Editing a nanobody against the sulfur relay protein TusB/DsrH

The target is the sulfur relay protein TusB/DsrH from Acinetobacter: MENQIYLIQSDYLKTQIHLSSLSQIADKTDPIILMGEAALHYNSSSLHIFENVYVLQADKLLVNMEMLPSNLKFIDYQQFAKIILQSKHCIRLN

The starting nanobody, numbered sequentially rather than by an antibody scheme, is: QVQLVETGGGLVQAGGSLRLSCVASGGFSGAIAIGWFRQAPGKERDFVAGIFSGIGNTYYQDSVKGRFTISRDNAKNTVYLQMNSLKPEDTAVYYCKAMYAGNPYSPEQSDVWGRGTLVTVSS

This is the structural model for those sequences.
Amino acid sequence: MENQIYLIQSDYLKTQIHLSSLSQIADKTDPIILMGEAALHYNSSSLHIFENVYVLQADKLLVNMEMLPSNLKFIDYQQFAKIILQSKHCIRLN
Amino acid sequence: QVQLVETGGGLVQAGGSLRLSCVASGGFSGAIAIGWFRQAPGKERDFVAGIFSGIGNTYYQDSVKGRFTISRDNAKNTVYLQMNSLKPEDTAVYYCKAMYAGNPYSPEQSDVWGRGTLVTVSS
């Protein structure tokens, strides 16, 4: 079965709230994609349970490369489109 | 409700070409990504090619890379799959898919599929 994908596109403060909610509604195998200011939360404890957390290469400057969590991966737009299209559901939090 | 209609399938000799079209009722506005999948007899539906709606980046399954091209014509609300150098293993029903974002508090079906168009490649 295809996973449910979560796109987090909120500003810094709203993202904190969304990530707390995410731990209640998302499966640990669901891809979590942090976009824009949301990527500043790459190291949030709310994300530790998820197997696949993604940040776009275009947002790489928002992430401290020295302290990357093991579950965080950078993806380009081509990989992003593949992830989206292979899923049954895509939910945006903004 | 968005509905997707594929056309352009048919019978073609190996080495030949076909262009598939996917037209969206009401257009592709709001779609995050649009793509093509195919299902060969007795097989599961496999990803073929996709296009990201933003800047138009494309992705292809390795077996079709260099032979197939996905493209979009916004004025015609159409996504195309140009299939060149066709092989018998390309024989399948080809499906168009569009992915839309859902609401987390009122989740709805995010994907939309066409009914498919048959492509048969004879040797």

All structures and binding effects here are computed rather than measured, so they may be mistaken.

What happens when the binder's Ile34, in CDR1, is shortened by the edit Ile34 to Val? Prediction: the edit is expected to be harmless, with no gain either. Neither version settles into a reliable position on the target, so there are no contacts to interpret. The starting design remains the parent, the design on which the next edit is made.

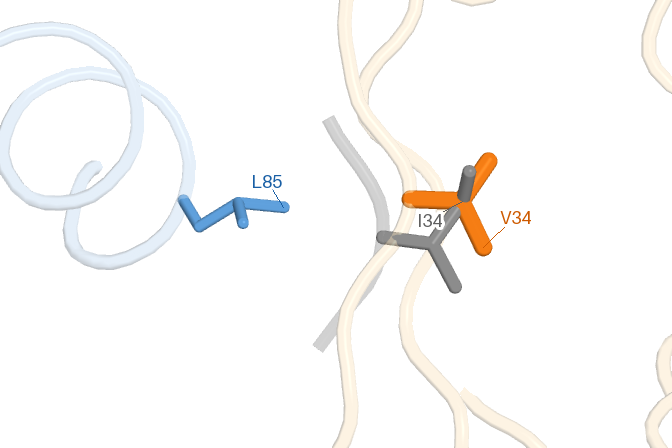
Ile34 to Val near target Leu85, with the old side chain in gray, the new one in orange and the target's residues in blue. Throughout, dashed lines are the polar contacts of just the one model drawn; the text goes by what most predictions agree on, which may be fewer bonds.

How does the binder respond to Gly102 to Pro in CDR3? Prediction: the edit is predicted to be harmful. Proline restricts a backbone that glycine leaves flexible, but with both placements uncertain, no contact explains the decline. Gly102 stays.

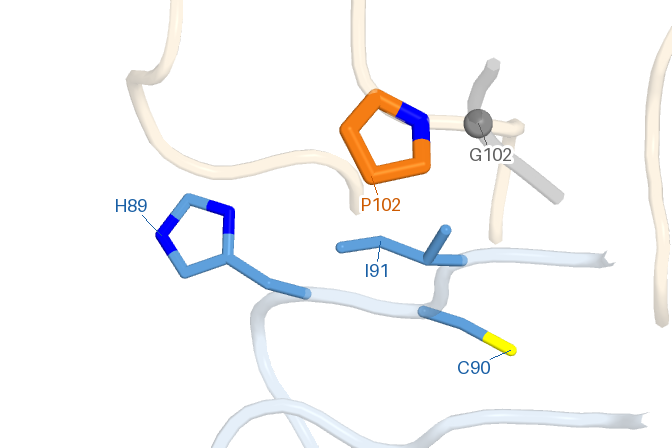
Gly102 to Pro, with target His89, Cys90 and Ile91.

What does Tyr59 to Arg do in the binder's CDR2? Prediction: it is expected to diminish binding. An aromatic ring gives way to a flexible, positively charged side chain. The model still cannot place the binder with confidence, leaving the cause open, and the parent keeps Tyr59.

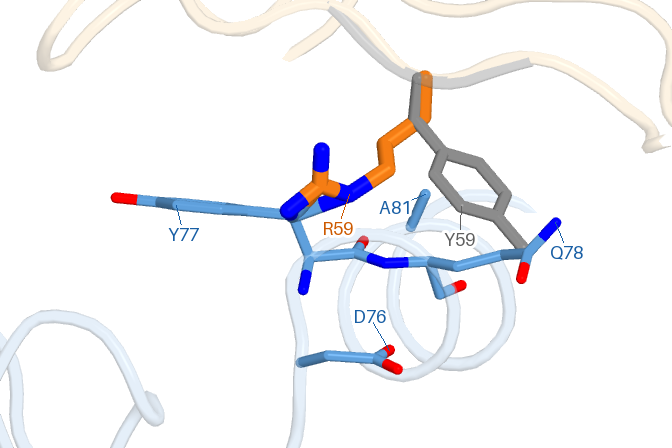
Tyr59 to Arg, with the old binder laid onto the new pose, near target Asp76, Tyr77, Gln78 and Ala81.

What comes of pairing Ile32 to Leu in CDR1 with Phe52 to Leu in CDR2? Prediction: the modelled interface improves greatly, and this becomes the parent. The binder now takes up a well-defined position. Its Leu32 rests against target Leu7, Ile84 and Cys90, while its Leu52 meets Tyr77, Phe80 and Ala81 on a target helix. These surfaces are largely nonpolar, and leucine's shape may fit them better than the earlier side chains did. Since the edits arrive together, neither can take the credit alone.

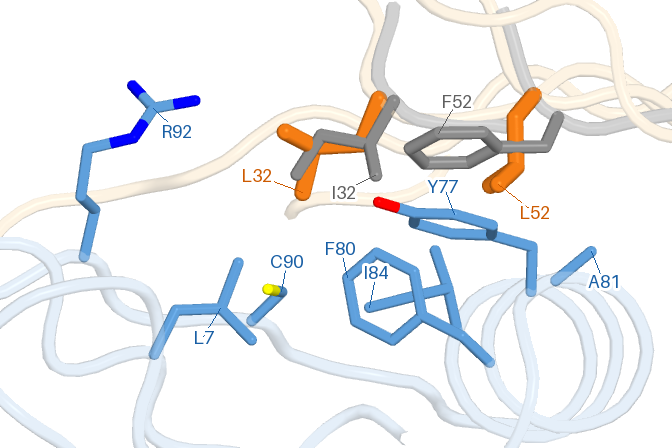
Ile32 to Leu and Phe52 to Leu, with target Leu7, Tyr77, Phe80, Ala81, Ile84, Cys90 and Arg92.

Does it matter if an acidic side chain in CDR3 is lengthened, through Asp111 to Glu? Prediction: the edit is predicted to be helpful and is carried forward. The binder's aspartate only grazes Ser87 and Lys88 in a target loop, whereas glutamate lies against Lys88. The extra methylene probably provides the reach, and a negative charge suits a lysine neighbor, although no salt bridge is seen.

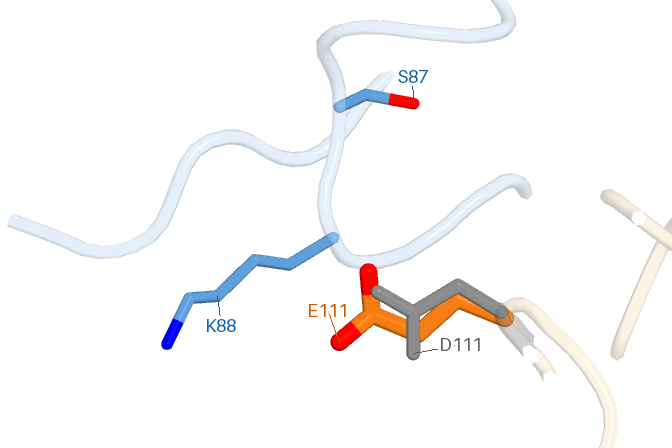
Asp111 to Glu, with target Ser87 and Lys88.

What follows from Ala101 to Pro, also in CDR3? Prediction: the modelled interface is about as good as before. Either binder residue leans on target Arg92, so the position seems to accept proline's ring without profiting from it. The parent retains alanine.

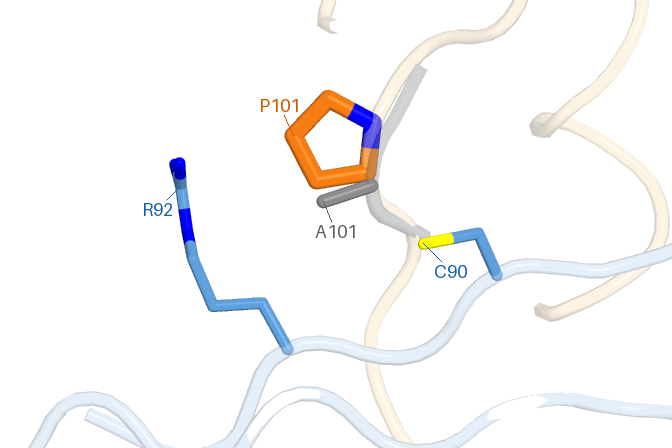
Ala101 to Pro, with target Cys90 and Arg92.

How does Thr58 to Val, which swaps a hydroxyl for a methyl group in CDR2, fare? Prediction: it is predicted to boost binding, and Val58 joins the parent. Both residues merely brush target Gln78, and the new contacts appear elsewhere. The binder's framework Phe47 now touches target Lys82 and Gln86, and its Tyr59 forms a hydrogen bond to Lys82. The benefit may therefore be indirect, arising from how the binder sits against the helix.

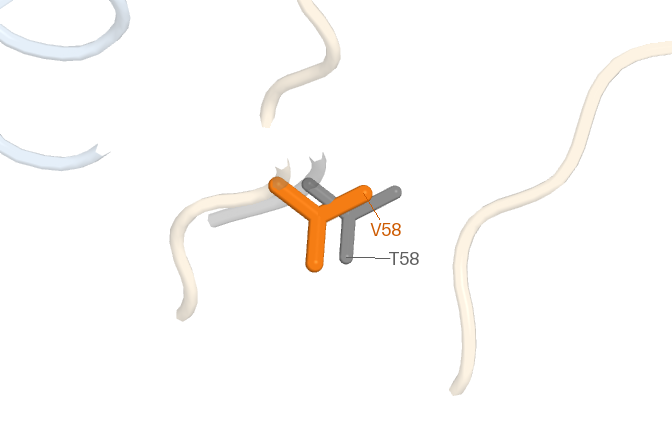
Thr58 to Val, with no target residue close enough to be drawn.

What if the binder receives both Gly50 to Tyr in CDR2 and Ser110 to Tyr in CDR3? Prediction: the modelled interface deteriorates sharply, and both edits are dropped. In the parent, Gly50 sits just within reach of target Leu85, while Ser110 lies against target His89 and hydrogen-bonds to the backbone of Cys90. With the tyrosines, the binder no longer has a dependable placement. Crowding by the large rings is a plausible cause, but either edit could be responsible.

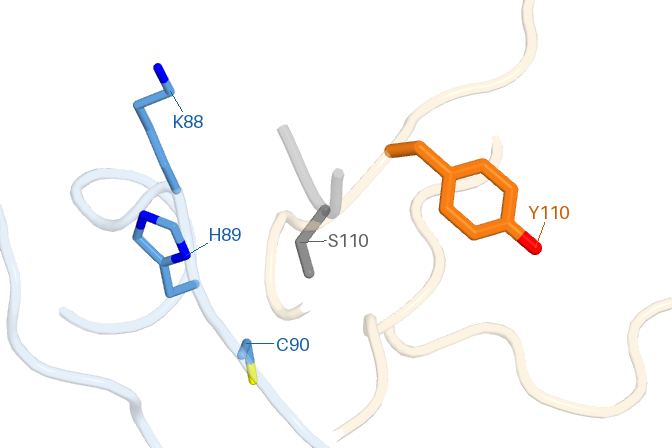
Ser110 to Tyr, with target Lys88, His89 and Cys90.

Returning to CDR3, what is the effect of Gly102 to Val? Prediction: the edit is expected to be helpful, and it is kept. Both binder residues make backbone-to-backbone hydrogen bonds with Cys90 and Arg92 in a target strand. Elsewhere, binder Leu32 loses touch with target Cys90, and binder Ala33 with target Ile84, so added contact does not explain the gain. Valine favors an extended backbone and may steady the pairing with the strand. Proline lacks the backbone NH used in such pairing, which could fit its earlier poor showing, though that step had no reliable pose.

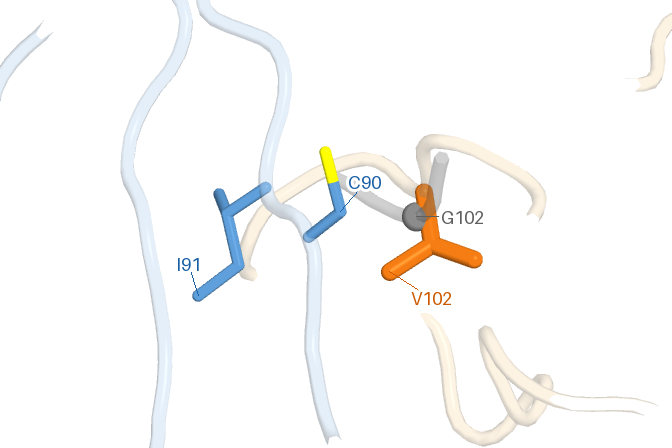
Gly102 to Val, with target Cys90 and Ile91.

What does the binder make of Ala33 to Arg in CDR1? Prediction: the edit is predicted to be very harmful, so alanine stays. The parent's small methyl group nestles against target Leu85, while the arginine variant cannot be placed reliably. A long, charged side chain probably finds neither room nor a suitable partner on this nonpolar part of the helix.

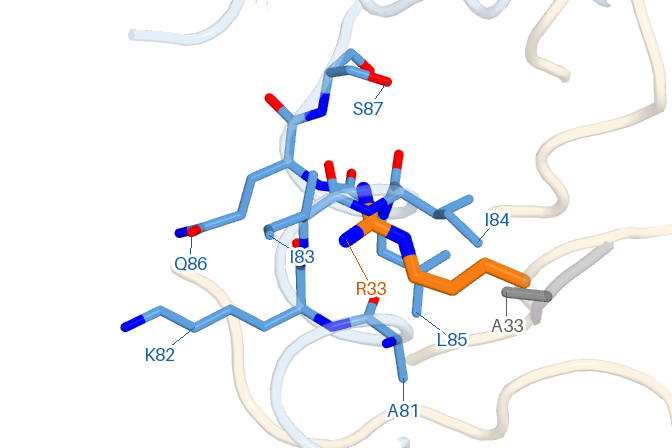
Ala33 to Arg, with the variant laid onto the earlier design's pose, near target residues Ala81 through Ser87.

How does Met99 to Tyr in CDR3 turn out? Prediction: it is expected to diminish binding severely and is not adopted. The binder's methionine lies along target Ile84, Ser87, Lys88, His89 and Cys90, where the helix gives way to loop and strand. Tyrosine instead touches target Leu85 and hydrogen-bonds to its backbone. Binder Ala33 and Phe37 lose Leu85, and Phe47 loses target Lys82. New contacts from binder Leu32 and Ala101 to target Cys90, and from Leu52 to target Ile84, do not compensate. A flexible chain seems to follow this surface better than a rigid ring, even one that adds a hydrogen bond.

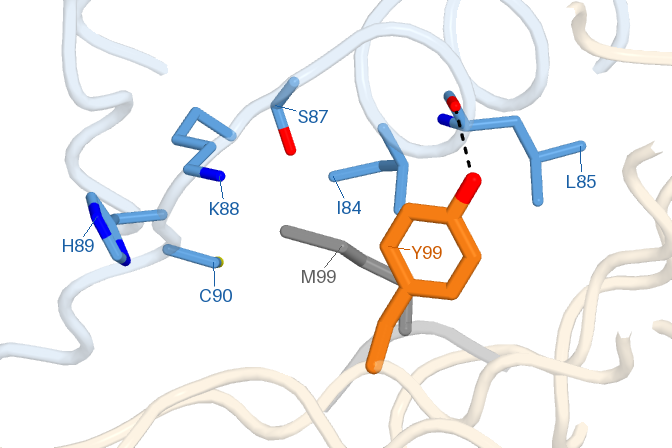
Met99 to Tyr, with target Ile84, Leu85, Ser87, Lys88, His89 and Cys90.

What results from combining Asn57 to Leu and Tyr59 to Ile in CDR2? Prediction: the pair is predicted to be harmless but no improvement, and the parent is unchanged. Binder Leu57 keeps asparagine's contact with target Tyr77 and adds Gln78. Ile59 still meets target Gln78 and Lys82 and adds Ala81, but it cannot make tyrosine's hydrogen bond to Lys82. Binder Phe47 also parts from target Lys82 and Gln86, and Met99 from Lys88. The gains and losses may roughly cancel.

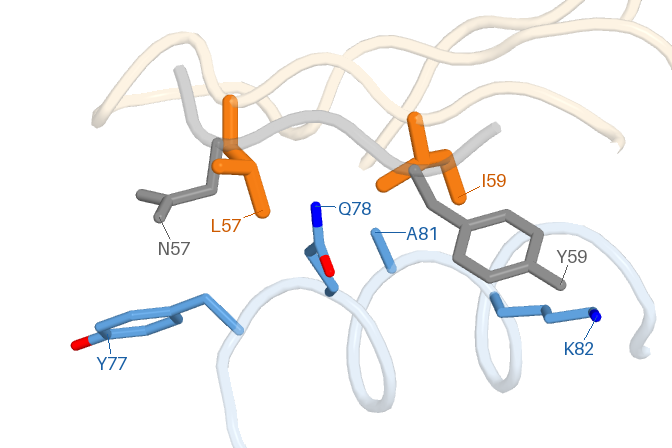
Asn57 to Leu and Tyr59 to Ile, with target Tyr77, Gln78, Ala81 and Lys82.

And what of Asn57 to Ala, made alone in the same loop? Prediction: the modelled interface improves, making this the new parent. Despite being smaller, the binder's alanine touches target Gln78 as well as Tyr77, and binder Ala33 regains target Ile84. Removing the polar amide may let CDR2 settle more snugly against the helix.

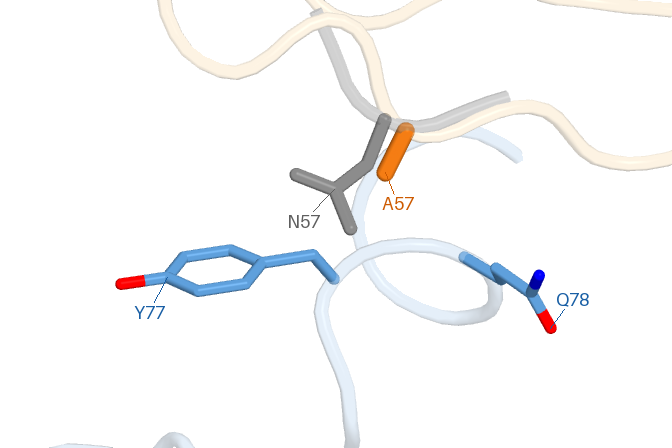
Asn57 to Ala, with target Tyr77 and Gln78.

From there, what does Ala57 to Leu bring? Prediction: the edit is expected to be harmful, and Ala57 remains. Leucine meets the same target residues, Tyr77 and Gln78. Binder Met99 gains target Leu85, but Phe47 loses target Lys82 and Gln86, and the hydrogen bond from Tyr59 to Lys82 disappears. Those losses also occur in the earlier variant containing Leu57, suggesting that bulk here shifts the binder slightly on the helix.

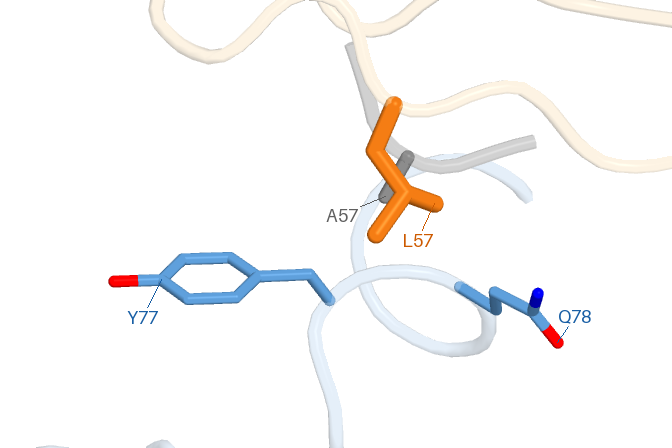
Ala57 to Leu, with target Tyr77 and Gln78.

How much difference does Tyr100 to Arg make in CDR3? Prediction: predicted binding stays about level, so the parent keeps tyrosine. Either binder residue only skims target Cys90, which may be why such different chemistry is tolerated. Binder Met99 trades target Lys88 and His89 for Leu85, and Ala57 loses target Gln78, with no clear net effect.

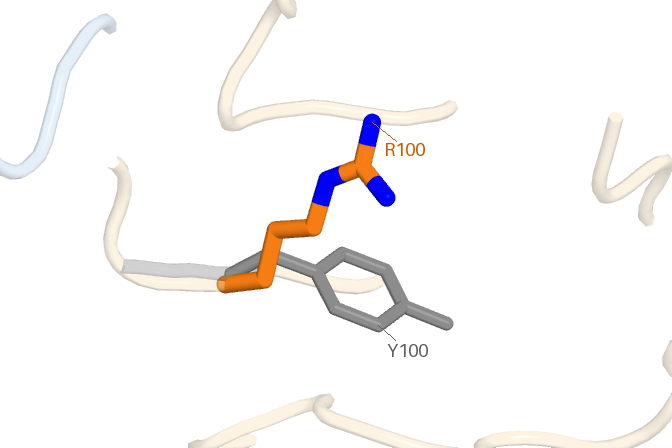
Tyr100 to Arg, with no target residue close enough to be drawn.

What happens with Tyr59 to His in CDR2 together with Lys97 to Ser at the base of CDR3? Prediction: the pair is predicted to diminish binding greatly and is discarded. Binder His59 still touches target Lys82, but lacks the hydrogen bond to it and the contact with Gln78. The parent's Lys97 hydrogen-bonds to the backbone of target Leu85 and Ser87, whereas the short serine makes no lasting contact. Binder Phe37 also loses target Leu85, and Phe47 loses Lys82 and Gln86. Lysine's positive tip is well suited to backbone carbonyls at the end of a helix, so its removal is a reasonable suspect, but this step does not isolate it.

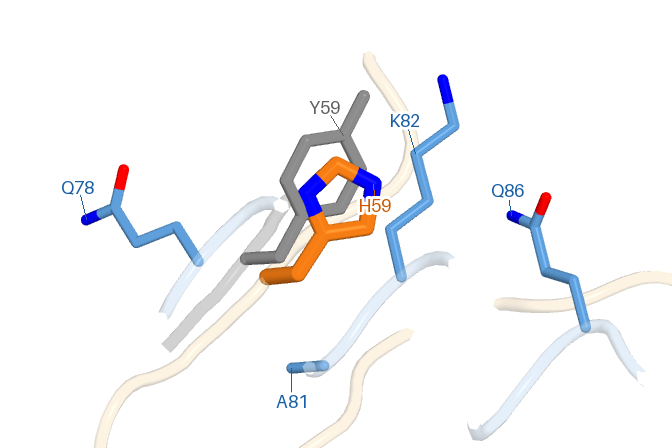
Tyr59 to His, with target Gln78, Ala81, Lys82 and Gln86.

What is the outcome of Tyr100 to Trp plus Asn103 to Asp, both in CDR3? Prediction: together they are expected to be harmless without helping, and neither is kept. Before and after, binder position 100 has only glancing contact with target Cys90, and position 103 with target Ile91 and Arg92. The new negative charge forms no evident salt bridge with that arginine. Binder Met99 gains target Leu85 while losing Lys88, His89 and Cys90, so some of its contacts appear exchangeable.

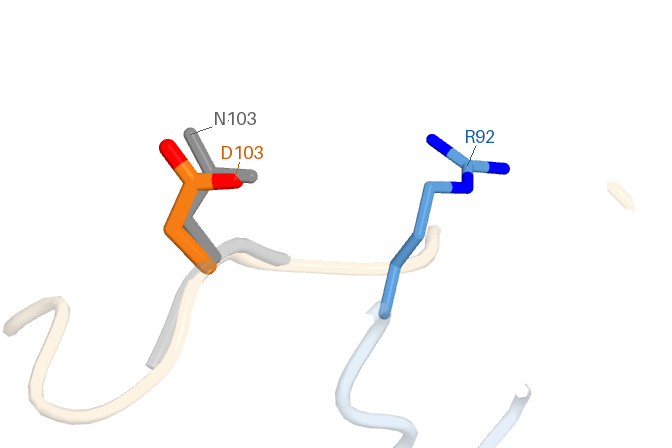
Asn103 to Asp, with target Arg92.

What does trimming a CDR2 side chain through Val58 to Ala do? Prediction: the modelled interface neither improves nor deteriorates appreciably, and valine stays. In the current parent, the backbone of Val58 hydrogen-bonds to target Gln78, while alanine only brushes that residue. The level outcome suggests that neither this bond nor valine's branching is essential.

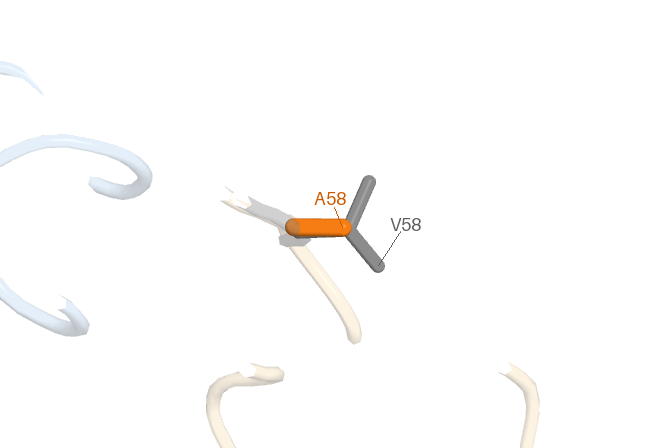
Val58 to Ala, with no target residue close enough to be drawn.

The best design overall carries Ile32 to Leu, Phe52 to Leu, Asn57 to Ala, Thr58 to Val, Gly102 to Val and Asp111 to Glu. It is predicted to bind far better than the start, with a confidently modelled interface. Its sequence is: QVQLVETGGGLVQAGGSLRLSCVASGGFSGALAIGWFRQAPGKERDFVAGILSGIGAVYYQDSVKGRFTISRDNAKNTVYLQMNSLKPEDTAVYYCKAMYAVNPYSPEQSEVWGRGTLVTVSS

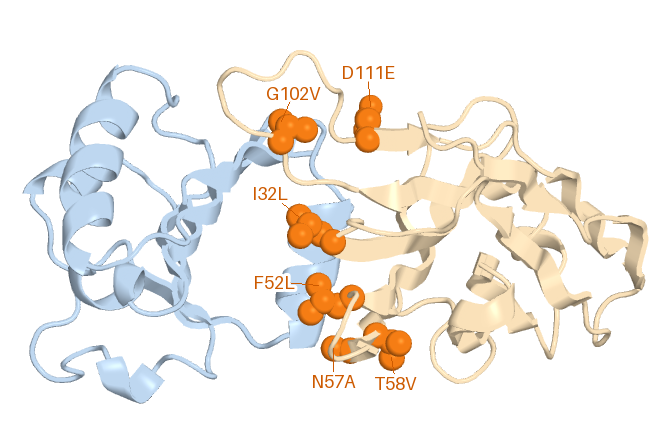
The final complex, with the target in pale blue, the binder in pale orange and the side chains that differ from the start as orange spheres.

Against the target helix from Tyr77 to Leu85, the predictions favor nonpolar side chains of well-matched size. On the binder, Leu32 covers target Ile84, Leu52 covers Tyr77, Phe80 and Ala81, and Ile55 adds contact with Tyr77. Target Leu85 is met by the binder's small Ala33 and its framework Phe37 and Phe47. Binder position 57 does best with alanine, position 58 accepts valine or alanine, and Tyr59 offers both a ring and a hydrogen bond to target Lys82.

Along the target's following loop and strand, the predictions favor a CDR3 that combines reach with backbone hydrogen bonding. The binder's long Lys97 reaches the backbone of target Leu85 and Ser87, its flexible Met99 spans the junction, and its Glu111 meets target Lys88. The binder's strand-friendly Val102 pairs with target Cys90 and Arg92, its small Ser110 hydrogen-bonds to Cys90, and its Ala101 and Pro104 lie against the stretch from Ile91 to Leu93.

On the binder, the predictions argue most strongly against arginine at 33, tyrosine at 99, tyrosines at 50 and 110 together, and His59 combined with Ser97. Leucine in place of Ala57 is also disfavored, as are Pro102 and Arg59, though those two are judged without a reliable pose. The edits tried at binder positions 34, 100, 101 and 103 offer no predicted gain.